# Side-chain replacements in a minibinder against ribosomal protein bS6

Target, small ribosomal subunit protein bS6 from the Microgenomates group: MILFRAMRTYELVLILKNSLSEEKRKKLLESLKKTLGSLKVAKEEILGEKALAYPIKKEKSGYYYILSLEGETISLDFEKKLTVQEDILRHLVVRKK

Starting minibinder, 82 residues: DHKGERFLIWVPDPNDPDAEPVLVLVRASDEGKPISYDVSDQGVERDVTVIMTTDKDGNLVFIVDVDGKKYKMTAKDYVRLN

Folding the sequences together gives this model.
């Protein structure tokens, strides 16, 4: 008997450089989705340009996405890839306890 | 979905006030009700509890506990997402 895998929902906030073109933003998002492994993107919300509370990499605004993810767990390798991506100003993963 | 609004809140780093603020995503909740989250902000994991409340002038305020330190966050510290 195979034990049931724990299914969890996460929200991933991505704040991209607002200076990226729409084409580059789309390519970046598709590239990131390929590294999610077994996680599914249940919902993609494009929130667009919003101000930053402080400048990041000399940007005063960012381009915001929220991805609702479903699956077992987000890998540390995935988060490390986000951290080294030059065009991502900030990323945040949240799960309600 | 009939769920309430979502907010991004910039909170001082409890371990280094000169560091970039900690970012938290929260959902609107009943006033005074603490809601807890597991947060990974750029890969740094934190325990966060948020209380949504209103000051005497009717302004929305969040009381945010990050790893045991409490902060009062006002309109300049958060962004309404939807």
């Amino acid at each position: 008997m195979i034990l049931f895998r724990a299914m969890r929902t996460y929200e991933l906030v991505l704040i991209l450089k607002n200076s990226l073109s729409e084409e580059k933003r789309k390519k970046l998002l598709e590239s990131l989705k390929k590294t999610l492994g077994s996680l599914k993107v249940a919902k993609e919300e494009i929130l667009g340009e919003k101000a930053l509370a402080y400048p990041i990499k000399k940007e005063k605004s960012g381009y915001y996405y929220i991805l609702s993810l479903e699956g077992e767990t987000i890998s540390l390798d995935f988060e490390k890839k986000l951290t080294v991506q030059e065009d991502i100003l900030r990323h945040l993963v949240v799960r309600k306890k | 979905d009939h769920k309430g609004e979502r907010f991004l809140i910039w909170v001082p780093d409890p371990n280094d006030p000169d560091a970039e603020p900690v970012l938290v995503l929260v959902r609107a909740s009943d006033e005074g009700k603490p809601i807890s989250y597991d947060v990974s902000d750029q890969g740094v994991e934190r325990d966060v509890t948020v209380i949504m409340t209103t000051d005497k002038d009717g302004n929305l305020v969040f009381i945010v506990d990050v790893d045991g330190k409490k902060y009062k966050m006002t309109a300049k510290d958060y962004v309404r997402l939807n």

The site spans a β-sheet face of the target and the adjoining Leu52–Lys57 loop. The target's nonpolar Val13, Ile66, Leu92 and Val94 lie alongside charged Glu11, Glu45 and Arg90. Binder strands 1 and 2 rest against this surface, while strand 3 pairs with the target backbone along Val93–Lys97.

Nothing here is measured in a laboratory: both structures and effects are computational predictions. Each trial alters the parent, the best binder so far, and replacements carry forward only where stated.

## Trial 1: Leu8→Ile

Leu8→Ile, in strand 1, is predicted to stabilize the complex and is kept. The side chain shifts its packing from target Tyr64 to Val13. Isoleucine preserves the nonpolar character, and its β-branched shape may better suit a strand.

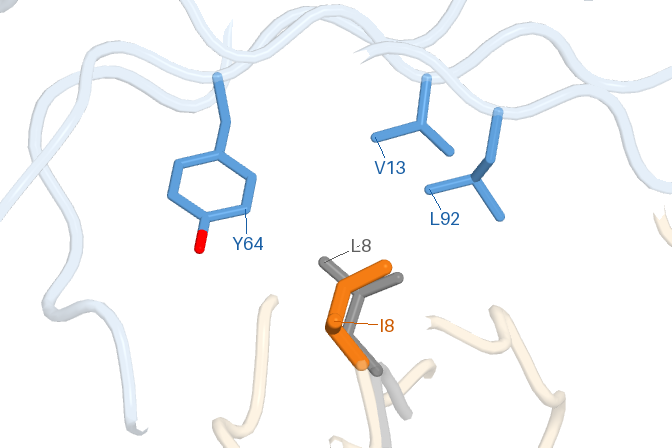
Leu8→Ile, with the old side chain gray, the new one orange, and target Val13, Tyr64 and Leu92 blue. The close-ups each come from a single predicted structure, whose polar contacts are dashed; a bond that most other predictions lack is treated as absent in the text.

## Trial 2: Trp10→Tyr

Also in strand 1, Trp10→Tyr is predicted to destabilize the complex. Tyrosine retains target Ala53 and Tyr54 and hydrogen-bonds to Tyr64, but lets go of Leu52. Binder Glu20 also loses its salt bridge to target Arg90. The new bond apparently cannot repay these losses.

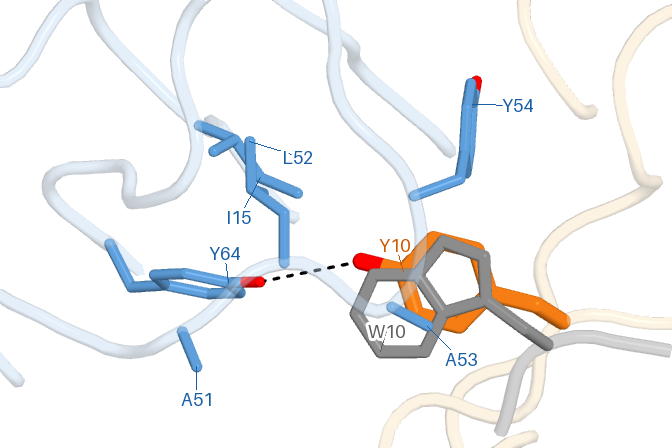
Trp10→Tyr beside target Leu52, Ala53, Tyr54 and Tyr64.

## Trial 3: Arg6→Lys

A less stable complex is predicted for Arg6→Lys in strand 1. Both residues form salt bridges with target Glu11 and Glu45, so the contacts do not explain the difference. Arginine's broader charged group may span two carboxylates more comfortably.

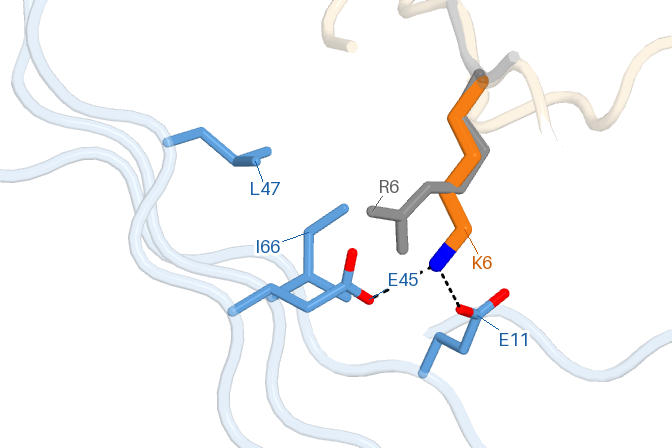
Arg6→Lys with target Glu11 and Glu45.

## Trial 4: Trp10→Phe

Trp10→Phe is predicted to stabilize the complex and joins the parent. Phenylalanine keeps tryptophan's contacts with target Leu52, Ala53 and Tyr54, and binder Val79 now reaches Leu52 too. The smaller, wholly nonpolar ring may let the binder settle more closely around this loop.

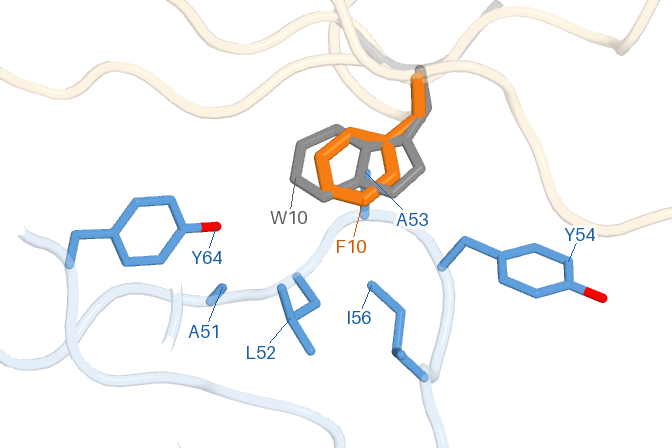
Trp10→Phe against target Leu52, Ala53 and Tyr54.

## Trial 5: Phe10→Ile

Phe10→Ile is predicted to destabilize the complex strongly. Binder positions 10 and 79 both lose target Leu52, although binder Glu20 gains contacts with target Tyr54 and Arg90. A short, branched side chain probably cannot cover the surface that the ring does.

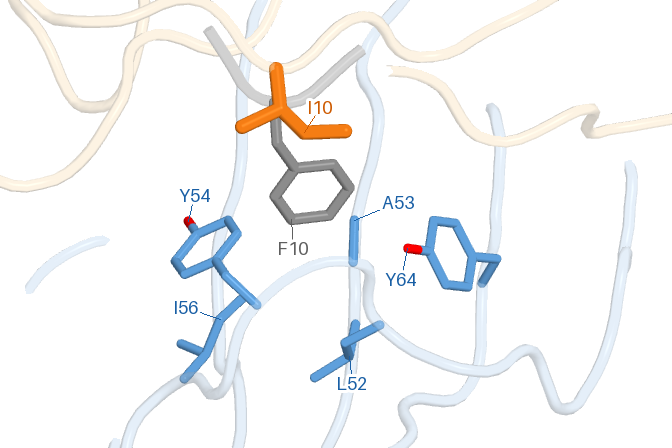
Phe10→Ile near target Leu52, Ala53 and Tyr54.

## Trial 6: Lys76→Ala

The loop replacement Lys76→Ala leaves predicted stability about the same. Either residue only grazes target Ala53, so shortening the side chain appears to remove little from this parent's interface.

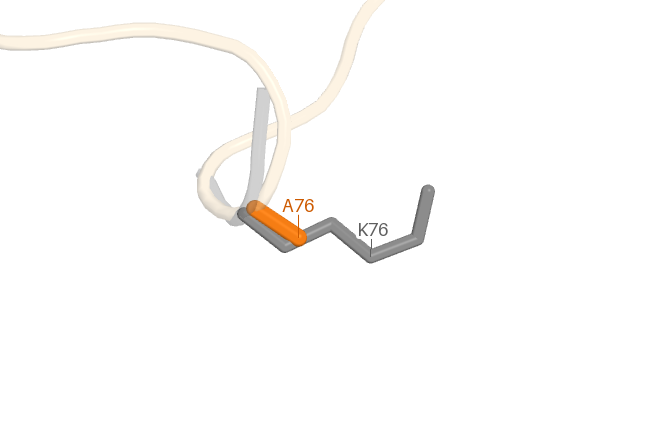
Lys76→Ala, with no target residue close enough to draw.

## Trial 7: Phe10→Tyr and Ile35→Asp

Together, Phe10→Tyr and Ile35→Asp are predicted to destabilize the complex greatly. Asp35, in binder strand 3, gains a salt bridge to target Lys96, while tyrosine again trades target Leu52 for a hydrogen bond to Tyr64. Binder Glu20, Gln42 and Val79 lose links to target Arg90, His91 and Leu52, respectively. Trial 2 casts suspicion on tyrosine, but the two effects are not separated.

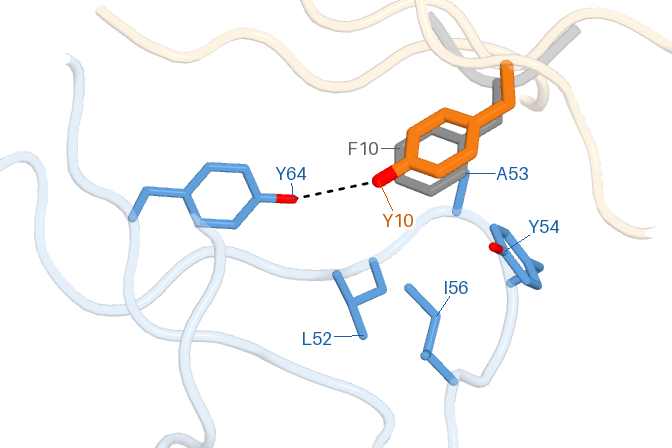
Phe10→Tyr with target Leu52, Tyr54 and Tyr64.

## Trial 8: Lys76→Ser and Leu81→Tyr

A large destabilization is predicted for Lys76→Ser with Leu81→Tyr. Binder Ser76 makes no lasting contact. In strand 7, Leu81 touches target Leu47 and Tyr64 and makes a backbone hydrogen bond with Lys50; tyrosine lies against Leu47, Lys50 and Ile66 without that bond. Binder Phe10 and Val79 both lose target Leu52. The bulkier ring may disturb neighboring packing, though neither replacement is tested alone.

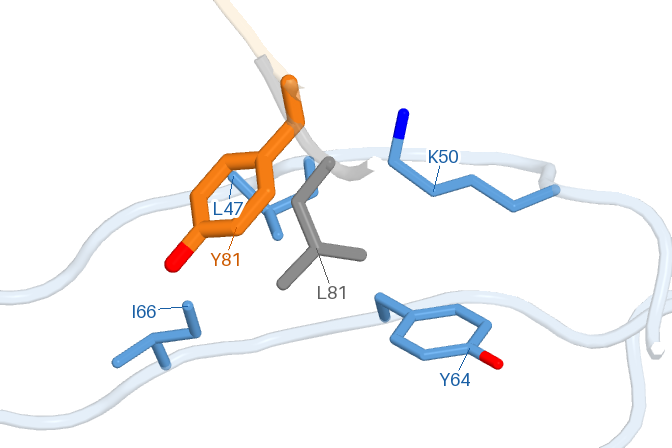
Leu81→Tyr among target Leu47, Lys50, Tyr64 and Ile66.

## Trial 9: Leu25→Phe

In strand 2, Leu25→Phe is predicted to be roughly neutral. The ring keeps target Glu11, Val13 and Ile66 and adds Val94, but binder Arg6 loses its salt bridge to target Glu11. Gain and loss may cancel.

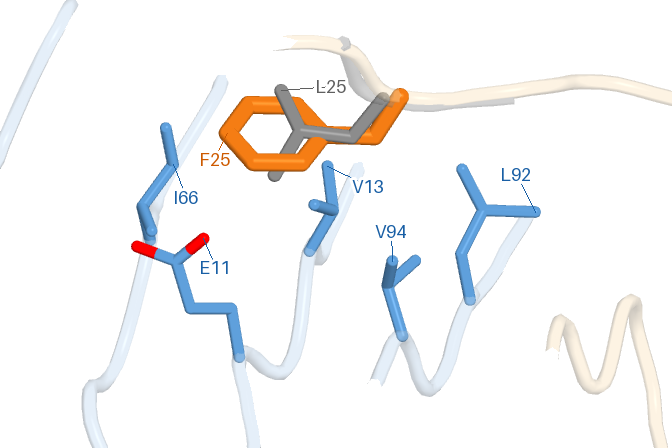
Leu25→Phe over target Glu11, Val13, Ile66 and Val94.

## Trial 10: Val22→Leu

Predicted stability is essentially unchanged by Val22→Leu in strand 2. Both side chains merely brush target Arg90, so the added bulk seems to find little to cover. Contacts shift elsewhere without evident net benefit.

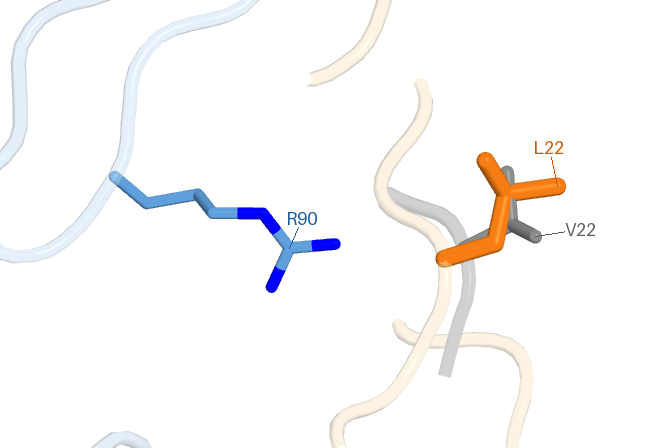
Val22→Leu near target Arg90.

## Trial 11: Leu25→Pro and Val26→Phe

The strand 2 pair Leu25→Pro and Val26→Phe is predicted to stabilize the complex, and both carry forward. Proline touches target Val94 in place of leucine's Glu11, Val13 and Ile66, while position 26 has no persistent target contact before or after. Binder Arg6, Pro12 and Glu20 gain packing against target Ile66, Tyr54 and Ile56, respectively, as binder Ile8, Ile35 and Val39 lose contacts.

Proline usually suits strands poorly, so the benefit may reflect a reseating of the binder toward the target loop. Neither replacement can be credited alone.

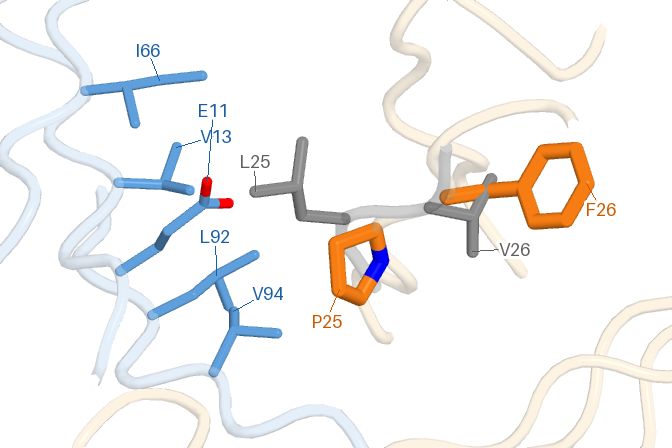
Leu25→Pro and Val26→Phe with target Glu11, Val13, Ile66 and Val94.

## Trial 12: Leu23→His

Leu23→His, in strand 2, is predicted to destabilize the complex. Histidine stays against target Arg90 and Leu92 and hydrogen-bonds to Arg90, but gives up Ile56. Binder Phe10 and Pro12 also lose packing against the target loop. A polar ring seems a poor substitute for leucine between these nonpolar surfaces.

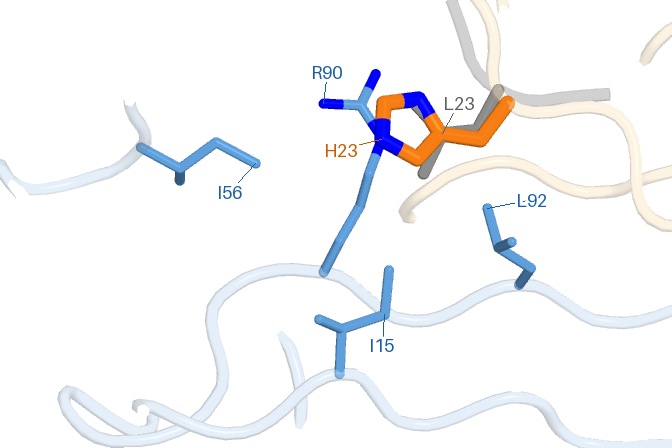
Leu23→His among target Ile56, Arg90 and Leu92.

## Trial 13: Gln42→Asn and Arg46→His

Little change in stability is predicted for Gln42→Asn, in a loop, with Arg46→His, in strand 4. Asparagine preserves the packing against target Arg90 and His91 and the backbone pairing with His91, and adds hydrogen bonds to that histidine. These may simply replace bonds to water. Binder position 46 remains disengaged from the target.

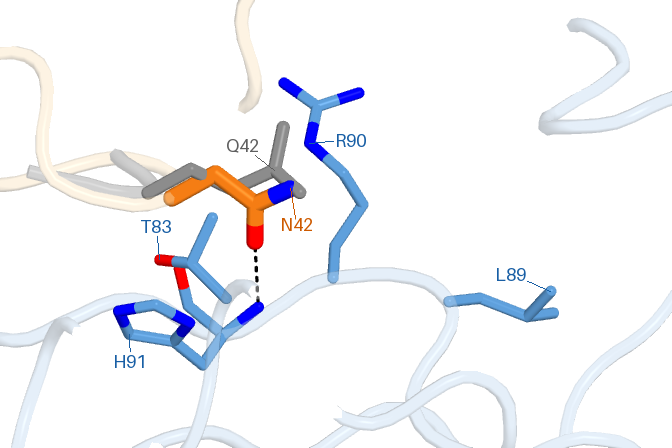
Gln42→Asn beside target Arg90 and His91.

## Trial 14: Phe10→Leu

Phe10→Leu is predicted to leave the complex much less stable. Leucine holds target Ala53 and Tyr54 but misses Leu52, and binder Pro12 and Glu20 lose their previous contacts with that loop. As with isoleucine, hydrophobicity without a flat ring appears insufficient.

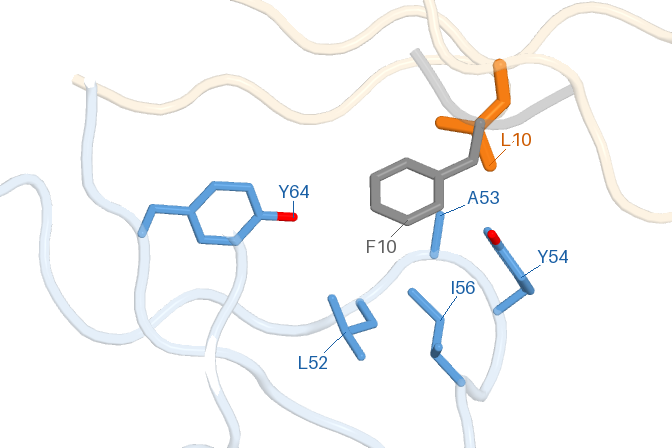
Phe10→Leu near target Leu52, Ala53 and Tyr54.

## Trial 15: Pro21→Ile and Arg27→Met

Combining Pro21→Ile, in a loop, with Arg27→Met, in strand 2, is predicted to destabilize the complex severely. Isoleucine forfeits proline's packing against target Tyr54 and Ile56 and its backbone hydrogen bond to Arg90. Uncharged methionine cannot keep the salt bridge to target Glu11. Altered loop shape, lost charge or both could be responsible.

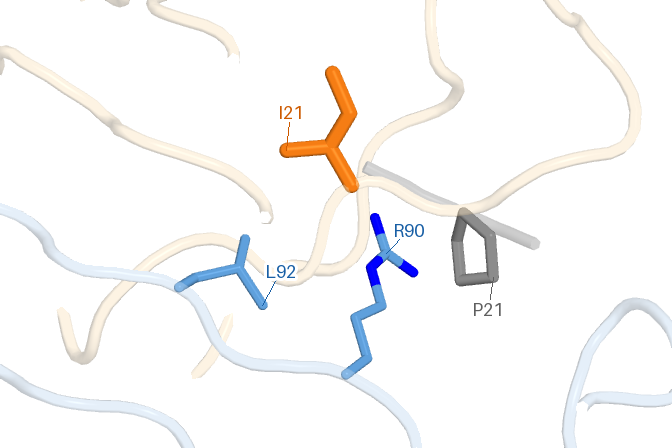
Pro21→Ile near target Arg90 and Leu92, with the old binder laid onto the new pose.

## Trial 16: Leu23→Glu

For Leu23→Glu, the prediction is strong destabilization. Glutamate forms a salt bridge with target Arg90 but, like histidine, loses Ile56, and binder Phe10 and Pro12 again shed loop contacts. Partly burying a charge probably costs more than the bridge returns.

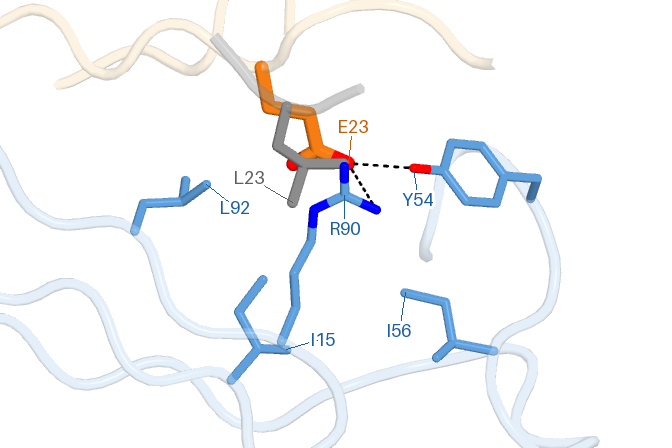
Leu23→Glu with target Ile56, Arg90 and Leu92.

## Trial 17: Gln42→Tyr

Gln42→Tyr is predicted to destabilize the complex greatly. The packing against target Arg90 and His91 disappears, along with the backbone hydrogen bond to His91, and binder Arg6, Pro12 and Glu20 lose contacts elsewhere. The ring may not fit where the smaller amides do.

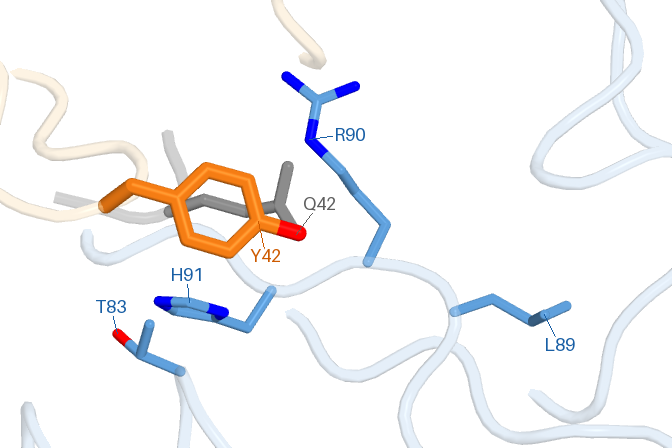
Gln42→Tyr near target Thr83, Leu89, Arg90 and His91.

## Trial 18: Phe10→Met and Val79→Ala

Phe10→Met with Val79→Ala is predicted to destabilize the complex. Methionine retains target Ala53 but loses Leu52 and Tyr54, while alanine, in strand 7, no longer reaches target Lys50. Both replacements reduce packing, and their shares of the effect are unresolved.

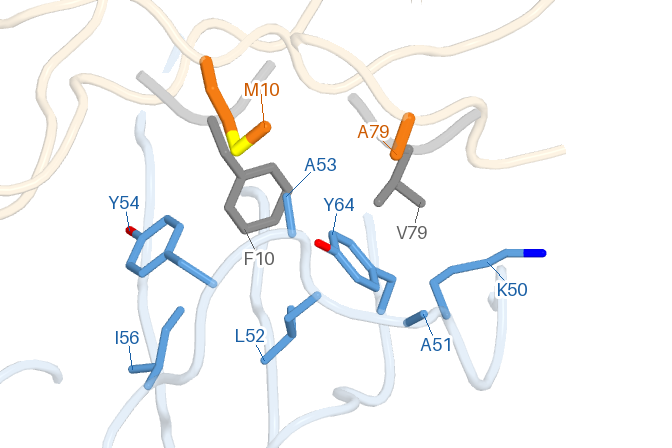
Phe10→Met and Val79→Ala with target Lys50, Leu52, Ala53 and Tyr54.

## Trial 19: Ile35→Asn

Ile35→Asn, in strand 3, has no appreciable effect on predicted stability. A glancing contact with target Lys96 becomes a hydrogen bond, which may be worth little with a flexible lysine that water can also satisfy.

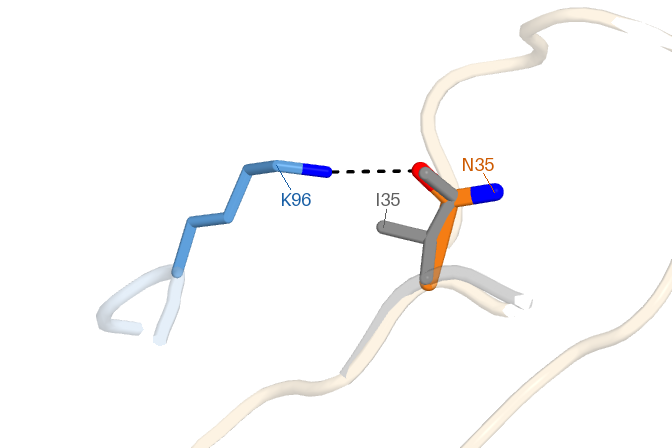
Ile35→Asn beside target Lys96.

## The resulting design and what the target favors

The best design comes from trial 11 and carries Leu8→Ile, Trp10→Phe, Leu25→Pro and Val26→Phe. Its interface is modelled with confidence, and its complex is predicted to be far more stable than the starting one.

Final sequence: DHKGERFIIFVPDPNDPDAEPVLVPFRASDEGKPISYDVSDQGVERDVTVIMTTDKDGNLVFIVDVDGKKYKMTAKDYVRLN

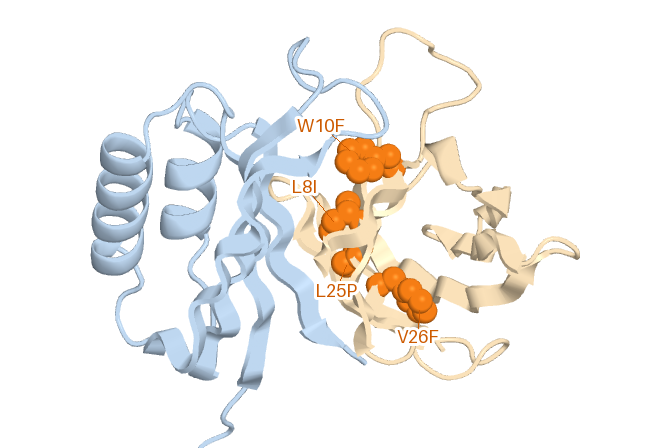
The final complex, with the target pale blue, the binder pale orange and the changed side chains as orange spheres.

The predictions favor nonpolar coverage of the target's Leu52–Ile56 segment. Phenylalanine does best among the residues tried at binder position 10, accompanied by Pro12, Pro21 and Leu23. Isoleucine is preferred to leucine at position 8, and Pro25 and Phe26 are favored as a pair. Binder Val79 and Leu81 extend the packing to target Leu47, Lys50 and Tyr64.

Around this center, the modelled interface pairs binder Arg6 and Arg27 with target glutamates, and binder Glu20, Asp38, Asp41 and Asp47 with basic target residues. Backbone pairing runs along binder strand 3 to position 42, where an amide side chain fits. Binder positions 22, 35 and 76 tolerate the single replacements tried.

The predictions argue against tyrosine or aliphatic residues at binder position 10, polar residues at 23, lysine at 6, and a bulky ring at 42 or possibly 81. Throughout, they favor preserving packing against the target loop over trading it for a new hydrogen bond or salt bridge.